# Mutations at the interface of a minibinder with a Leucobacter GRAM domain-containing protein

The target is a GRAM domain-containing protein from Leucobacter, possibly a single domain of it.

Target sequence: MPHANAAFPLIRKRANATLRADKLGDFSRTRDGMIWVGGWIELGTDRLMFSANRVNRVVNKPVLGESYATMMDFGVSLDGDFEIRVHPTFVTRTIELVLSDGTQIGFRCWGSRRLAKEIAARQQRLTE

Starting design, a 63-residue minibinder: MRKFTEEEVYEAYDFFRDSDPENKKEILEKVLKHEDTPEGKELFKALEKETPEFAELIKRFSA

Structure prediction before any mutation:
């Protein structure tokens, strides 16, 4: 669980997450060519964390192979150099983070535009 | 394998209900892929006990 305080309270959201990175190897694809894992986003003062729920840890194990450990638990430092994109098409619930090394993280959750704004605000606070 | 708790099963159903239609379908497919594994059998027992509506949705999806 990341740090939080009254000025930057913990934000916890149910989400489906996916991660595309050459360093993590190929993800097995579903209908849209990505595998989405269900769990929780936790946004704190300095980090955004994703943790898969128990059922998703069980059902995704054979599909994810080498990527399993990373997809079950991963984090992004908010003082990092990443770009935030909100998907402008018919799916308005998708946030994409593009890391400086080219890694792409996707989140689908309710209130994604509001969450994306909060991520950006906390990132901006840490980078000036 | 450790049995699923009531809370874990309810969380999975909440997650399913909050997912968009494409992700809902993906979740159902993944659960069904496990129907014959020990893990899947334990999951389905827990679903039938704690969230019978969710268990029924999964069964109808496979029909």
């Amino acid at each position: 669980m990341p740090h939080a305080n009254a000025a930057f309270p913990l934000i916890r959201k149910r989400a489906n997450a996916t991660l595309r990175a050459d360093k993590l190897g190929d993800f097995s694809r579903t209908r849209d060519g990505m595998i989405w894992v269900g769990g929780w986003i936790e946004l704190g003062t300095d980090r955004l964390m994703f943790s898969a729920n128990r059922v998703n840890r069980v059902v995704n194990k054979p599909v994810l192979g080498e990527s399993y450990a990373t997809m079950m638990d991963f984090g992004v430092s908010l003082d990092g150099d990443f770009e935030i994109r909100v998907h402008p098409t018919f799916v308005t619930r998708t946030i994409e983070l593009v890391l400086s090394d080219g890694t792409q993280i996707g989140f689908r959750c309710w209130g994604s535009r509001r969450l994306a704004k909060e991520i950006a605000a906390r990132q901006q606070r840490l980078t000036e | 394998m450790r049995k699923f708790t009531e809370e874990e099963v309810y969380e999975a159903y909440d997650f399913f209900r909050d997912s968009d239609p494409e992700n809902k379908k993906e979740i159902l497919e993944k659960v069904l892929k496990h129907e014959d594994t020990p893990e899947g059998k334990e999951l389905f027992k827990a679903l039938e006990k704690e969230t019978p509506e969710f268990a029924e949705l999964i069964k109808r999806f496979s029909a």

All structures and binding outcomes described here are computed predictions, not measurements.

## The target's Arg54 helix and the region around Trp36

In this model, F4L appears to leave the binder much worse at binding the target. Phe4, in the binder's N-terminal loop, rests against Arg54, Val55 and Val58 on a target helix. With leucine there, no reliable placement of the binder emerges. Leucine is also hydrophobic, so the size or flat shape of the ring probably matters. The starting design is kept.

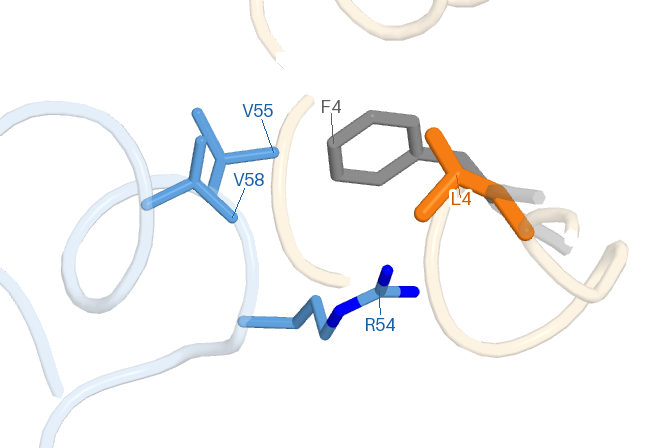
F4L overlaid on the earlier pose, with the old side chain in gray, the new one in orange and target residues Arg54, Val55 and Val58 in blue. Dashes in these pictures mark polar contacts in a single prediction; some don't hold up in repeat predictions, and the text doesn't count them.

The predicted effect of N23L is roughly neutral for binding. Asn23, in the binder's second helix, lies against target Asn16 and hydrogen bonds to target Arg108. Leucine gives up that bond but packs against both residues and target Trp36, while binder Glu26 gains a hydrogen bond to the Trp36 backbone. Gains and losses may cancel, and the mutation is not carried forward.

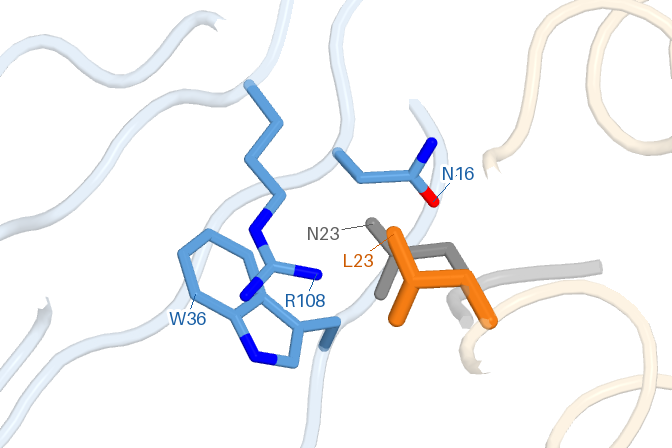
N23L with target residues Asn16, Trp36 and Arg108.

When F4E is introduced, the modelled complex is much weaker. The ring that covered target Arg54, Val55 and Val58 gives way to a carboxylate, and the binder's position becomes uncertain. Glutamate could in principle pair with the arginine, but it is presumably a poor partner for the valines.

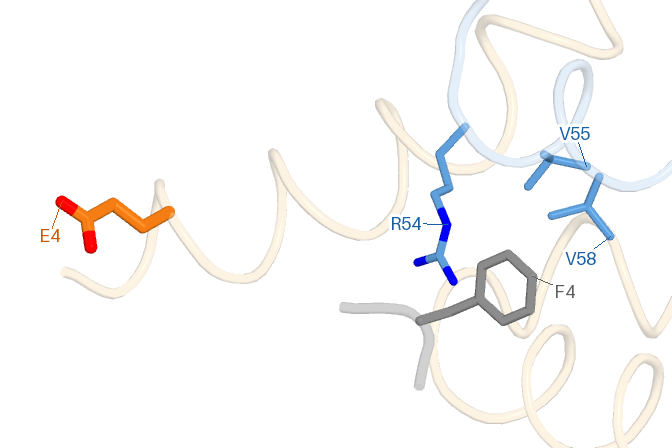
F4E overlaid on the earlier pose, beside target Arg54, Val55 and Val58.

A12K appears in the model to make the binder much worse at binding. Ala12, in the binder's first helix, sets its methyl group against target Val55, whereas the lysine candidate has no dependable binding mode. A long, charged side chain probably cannot be accommodated at so close a hydrophobic contact.

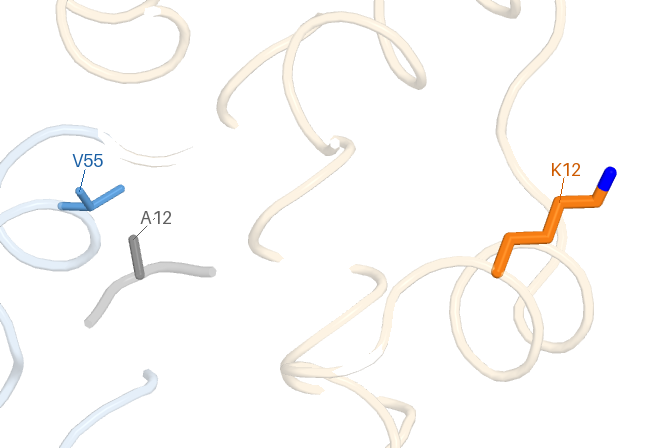
A12K overlaid on the earlier pose, next to target Val55.

For K3Q, the computed effect on binding is about neutral. Lys3, in the binder's N-terminal loop, only grazes target Arg54. Gln3 hydrogen bonds to that residue through its backbone, and binder Asp20 picks up a contact with target Thr92. A backbone bond requires no particular side chain, which may explain the indifference. The starting design remains the best design so far.

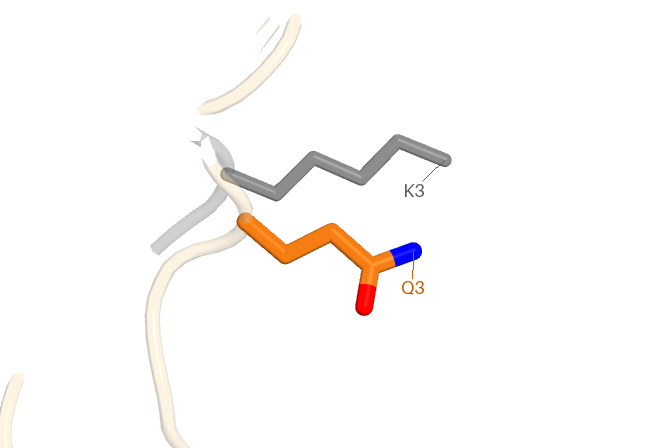
K3Q, with no target residue near enough to be drawn.

With E26Q, the complex is predicted to be much tighter. Glu26, in the binder's second helix, makes only glancing contact with target Thr30, Met34, Ile35 and Trp36. Glutamine hydrogen bonds to the backbone of Met34 and Trp36 and packs against Ile35, although binder Glu11 loses its contact with target Asn53. An amide can donate hydrogen bonds to backbone carbonyls, which a charged carboxylate cannot, and this probably accounts for the gain. The candidate becomes the best design so far.

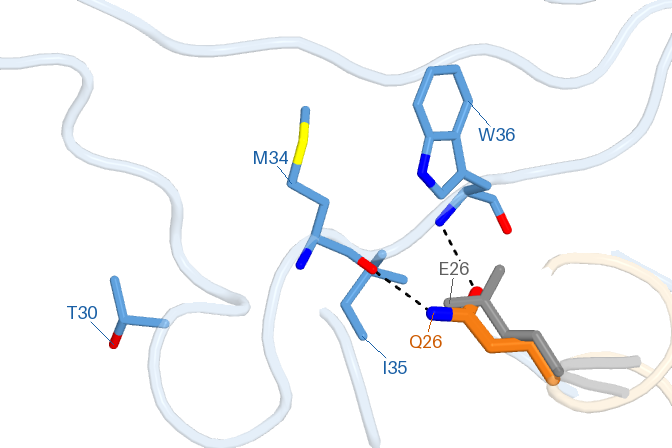
E26Q with target residues Thr30, Met34, Ile35 and Trp36.

## Along the target's helical face

Repeated on the design carrying Gln26, F4E again appears to leave the binder much worse at binding in the model. Phe4 no longer covers target Arg54, Val55 and Val58, and the prediction fails to settle on an arrangement. The new hydrogen bonds at binder position 26 do not seem to compensate for the missing ring.

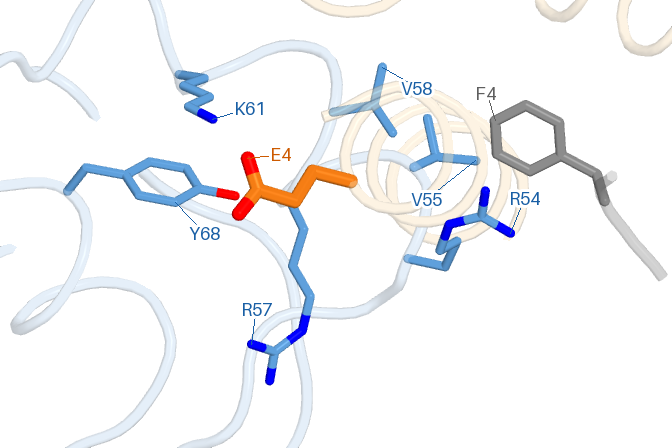
F4E overlaid on the earlier pose, with target residues including Arg54, Val55 and Val58.

The predicted effect of E8D is unfavorable for binding. Glu8, in the binder's first helix, packs against target Arg54 and forms a salt bridge with it, and aspartate does both as well. Nearby, binder Glu11 regains target Asn53, and binder Phe15 exchanges target Asn16 for Trp40. These contacts do not clearly explain the loss, though aspartate's shorter reach and lower helix propensity may contribute. Glu8 is retained.

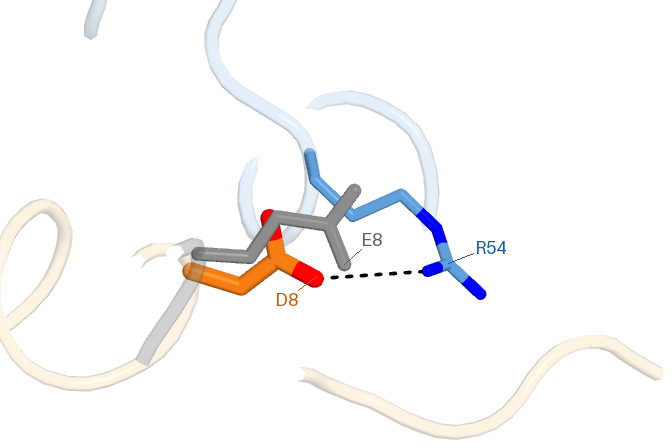
E8D beside target Arg54.

When H34Y is introduced, the computed complex is much weaker. His34, in the binder's second helix, sits against target Val59 and Pro62. Tyrosine keeps these contacts, but the binder shifts, losing the backbone hydrogen bond from its Lys3 to target Arg54 and the packing of its Glu39 on target Val58. The larger ring may fit only by displacing the rest of the interface.

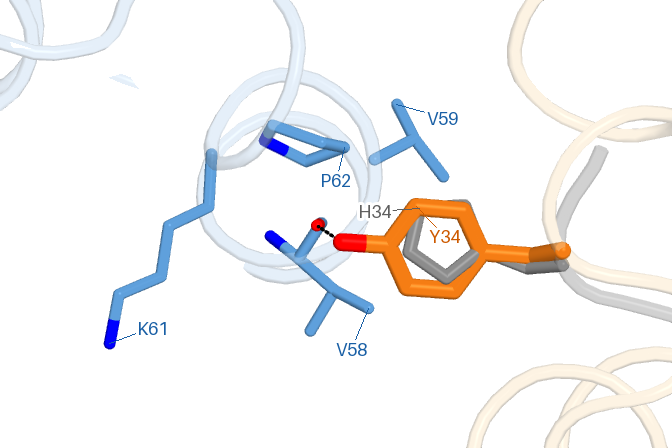
H34Y with target residues Val58, Val59, Lys61 and Pro62.

In this model, L43R appears to make the binder much worse at binding. Leu43, in the binder's third helix, contacts target Val55, and with arginine the binder cannot be placed with any certainty. As at position 12, the likely cause is a long, charged group where the valine calls for a nonpolar neighbor.

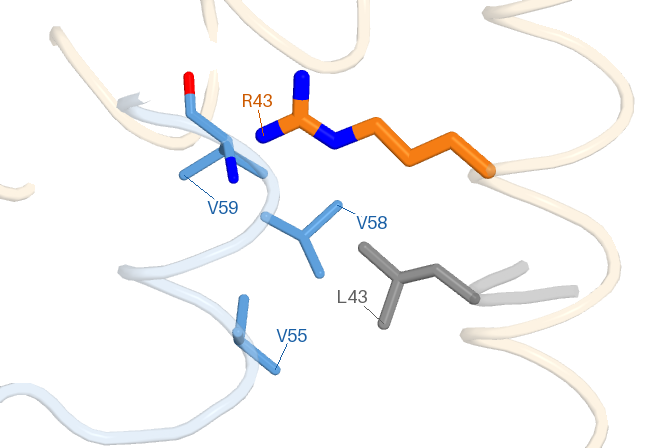
L43R overlaid on the earlier pose, facing target Val55, Val58 and Val59.

## Around the target's Trp40, Arg54 and Asn16

The modelled effect of E11A is strongly unfavorable for binding. Glu11, in the binder's first helix, both lies against target Trp40 and hydrogen bonds to it. Alanine is too short to be likely to pack there and has no side-chain acceptor, and the candidate yields no well-defined complex. This mutation alone cannot show which loss matters more.

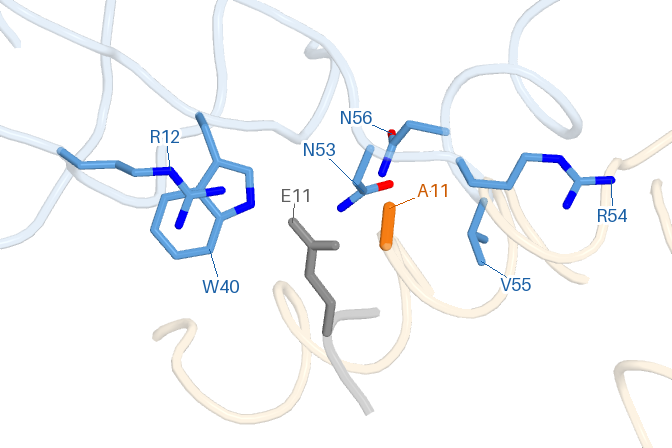
E11A overlaid on the earlier pose, with target residues including Arg12, Trp40 and Asn53.

With R2W, the predicted complex is much weaker. Arg2, near the binder's N-terminus, hydrogen bonds through its backbone to target Arg54, despite bringing a like charge close to it. Tryptophan removes that repulsion but loses the bond and scarcely reaches Arg54. The bulky ring may disturb the loop conformation that presents the backbone to the target.

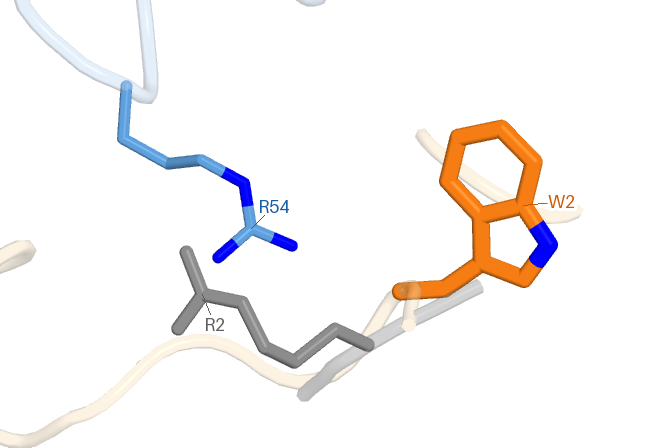
R2W beside target Arg54.

E11Q appears, in the model, to leave the binder much worse at binding. Glutamine has nearly the shape of Glu11 and could still accept a hydrogen bond from target Trp40, yet no trustworthy placement is found. This points to the negative charge itself, perhaps because a carboxylate is the stronger acceptor and suits an arginine-rich part of the target.

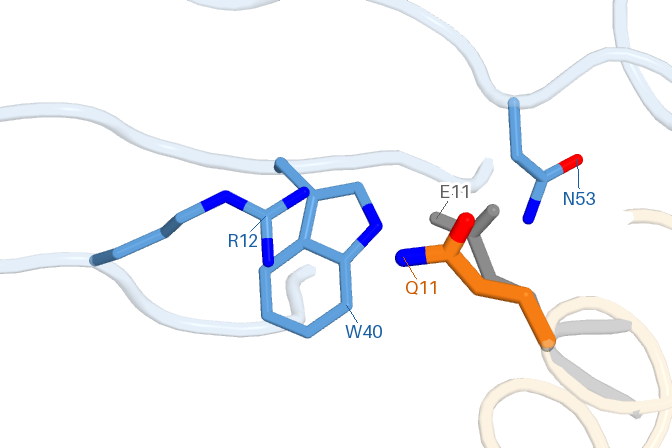
E11Q overlaid on the earlier pose, near target Arg12, Trp40 and Asn53.

The computed effect of N23I is favorable for binding. In the best design so far, binder Asn23 packs against target Asn16 and Trp36 and hydrogen bonds to target Arg108. Isoleucine drops the bond and packs against all of them, while binder Phe15 moves from target Asn16 to Trp40. Leucine made the same contacts without benefit, so hydrophobicity alone is not a sufficient explanation. Isoleucine's branching may fit better, or Gln26, absent from the leucine candidate, may alter the site. N23I is carried forward with E26Q.

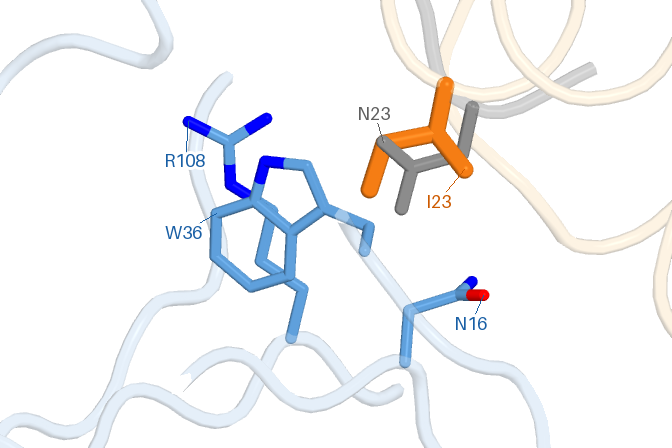
N23I with target residues Asn16, Trp36 and Arg108.

When E11M is introduced, the modelled complex is much weaker. Methionine is long enough to lie against target Trp40 as Glu11 does, but it is a poor hydrogen-bond acceptor, and the binder's position is again unresolved. Taken with alanine and glutamine, it suggests that neither bulk nor neutral polarity can replace the carboxylate.

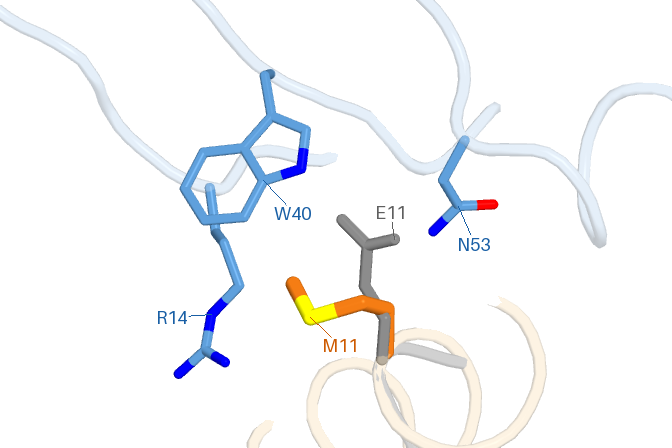
E11M overlaid on the earlier pose, near target Arg14, Trp40 and Asn53.

In this model, F15T appears to make the binder better at binding the target. Phe15, in the binder's first helix, spreads across target Arg14, Gly38, Gly39 and Trp40. Threonine keeps only the Arg14 packing but adds a hydrogen bond to target Asn53, and binder Asp18 gains one to target Trp110. A small hydroxyl-bearing residue may suit this partly polar surface and let the helix settle more favorably. The candidate becomes the best design so far, now carrying F15T/N23I/E26Q.

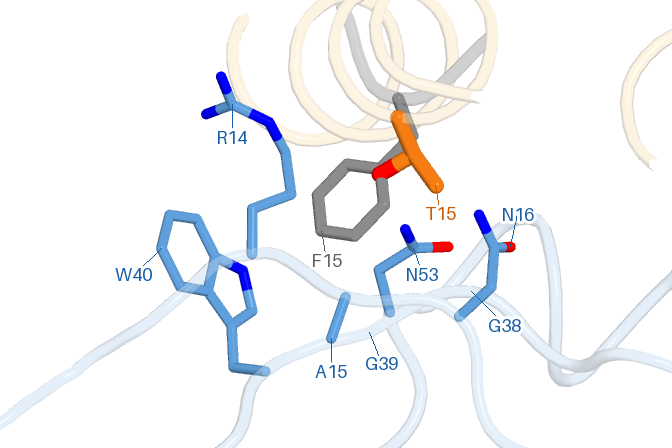
F15T with target residues including Arg14, Gly38, Trp40 and Asn53.

## The target's Val58 and the Met34 to Trp36 loop

The predicted effect of F4Q is strongly unfavorable for binding. Unlike Phe4, which covers target Arg54, Val55 and Val58, glutamine holds no lasting contact with the target. Binder Arg2 also loses its hold on Arg54, and a new contact between binder Val31 and target Val59 does not make up the difference. Since leucine, glutamate and glutamine all fare badly, the aromatic ring seems to anchor this loop.

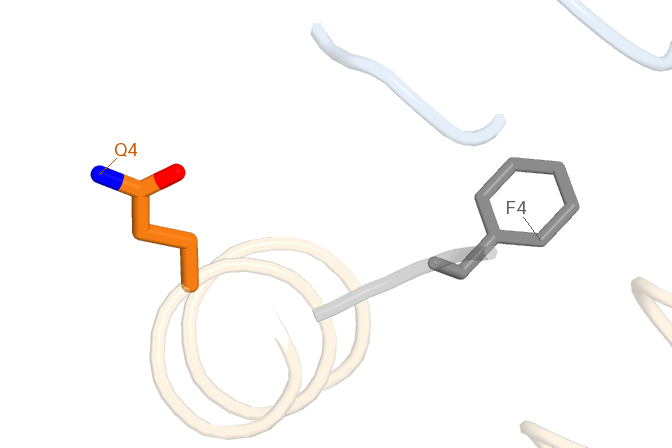
F4Q, with the earlier binder overlaid on the new pose and no target residue close enough to be drawn.

With E39K, the complex is computed to be much weaker. Glu39, in the binder's third helix, packs against target Val58, and the lysine candidate gives no credible docked structure. That contact alone does not explain so large a loss. Reversing the charge may be costly near a target helix rich in basic residues, or may upset the binder's own fold.

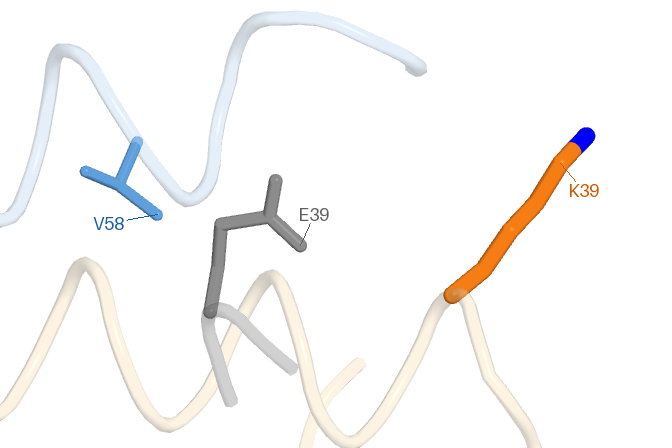
E39K overlaid on the earlier pose, beside target Val58.

Q26N appears in the model to leave the binder worse at binding. Gln26 hydrogen bonds to the backbone of target Met34 and Trp36 and packs on Ile35, whereas asparagine maintains no stable contact, although binder Thr15 gains one with target Gly38. The same amide, one methylene shorter, probably falls short of the loop. Gln26 is retained.

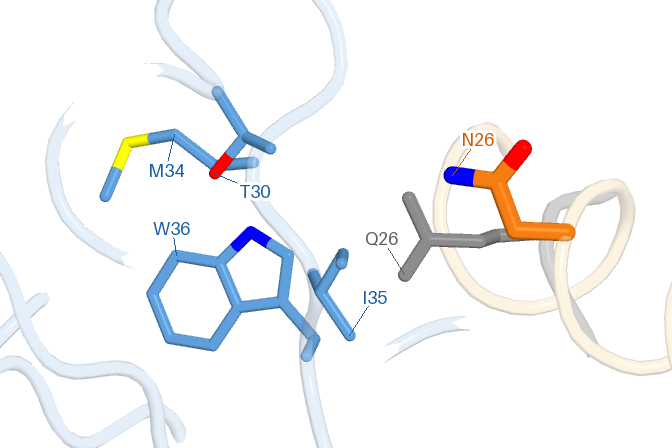
Q26N with target residues Thr30, Met34, Ile35 and Trp36.

## The interface as a whole

The best design overall carries F15T/N23I/E26Q. It is predicted to bind much better than the starting design, with a confidently modelled interface.

Final sequence: MRKFTEEEVYEAYDTFRDSDPEIKKQILEKVLKHEDTPEGKELFKALEKETPEFAELIKRFSA

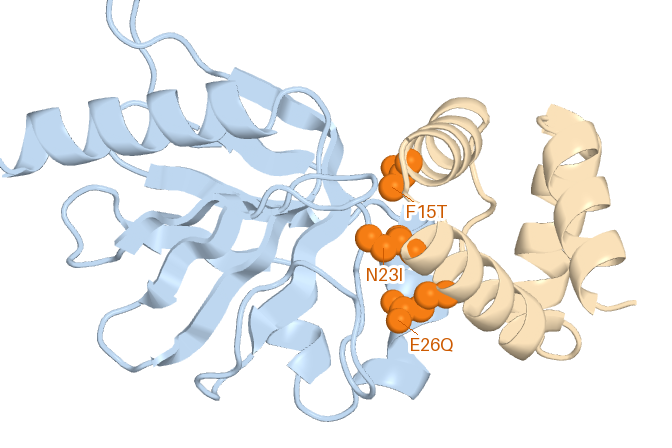
The final complex, with the target in pale blue, the binder in pale orange and the side chains that differ from the start as orange spheres.

Along the target helix bearing Arg54, Val55 and Val58, the predictions favor close nonpolar packing from the binder: an aromatic ring at position 4, a small side chain at 12 and leucine at 43. They prefer glutamate to aspartate at 8 for the salt bridge to target Arg54, and favor keeping binder Arg2, His34 and Glu39. Position 3 tolerates lysine or glutamine.

At the target's Met34 to Trp36 loop, they favor a neutral amide at binder position 26 that is long enough to reach the backbone, with isoleucine at 23 against target Asn16 and Trp36. At binder position 15, threonine, which hydrogen bonds to target Asn53, is preferred to phenylalanine. Glutamate is favored at 11, although its replacements all precede F15T and its Trp40 contact is not evident in the final model. Other binder residues contribute contacts whose importance is untested: Asp14 and Asp18 pair with target Arg14, Asp20 and Glu22 pair with target Arg108, and Lys30 hydrogen bonds to target Trp36 and Asn60.

The predictions disfavor losing the ring at binder position 4, placing long positive side chains against the target's valines, neutralizing position 11, putting larger aromatic rings at 2 or 34, and shortening the side chains at 8 or 26.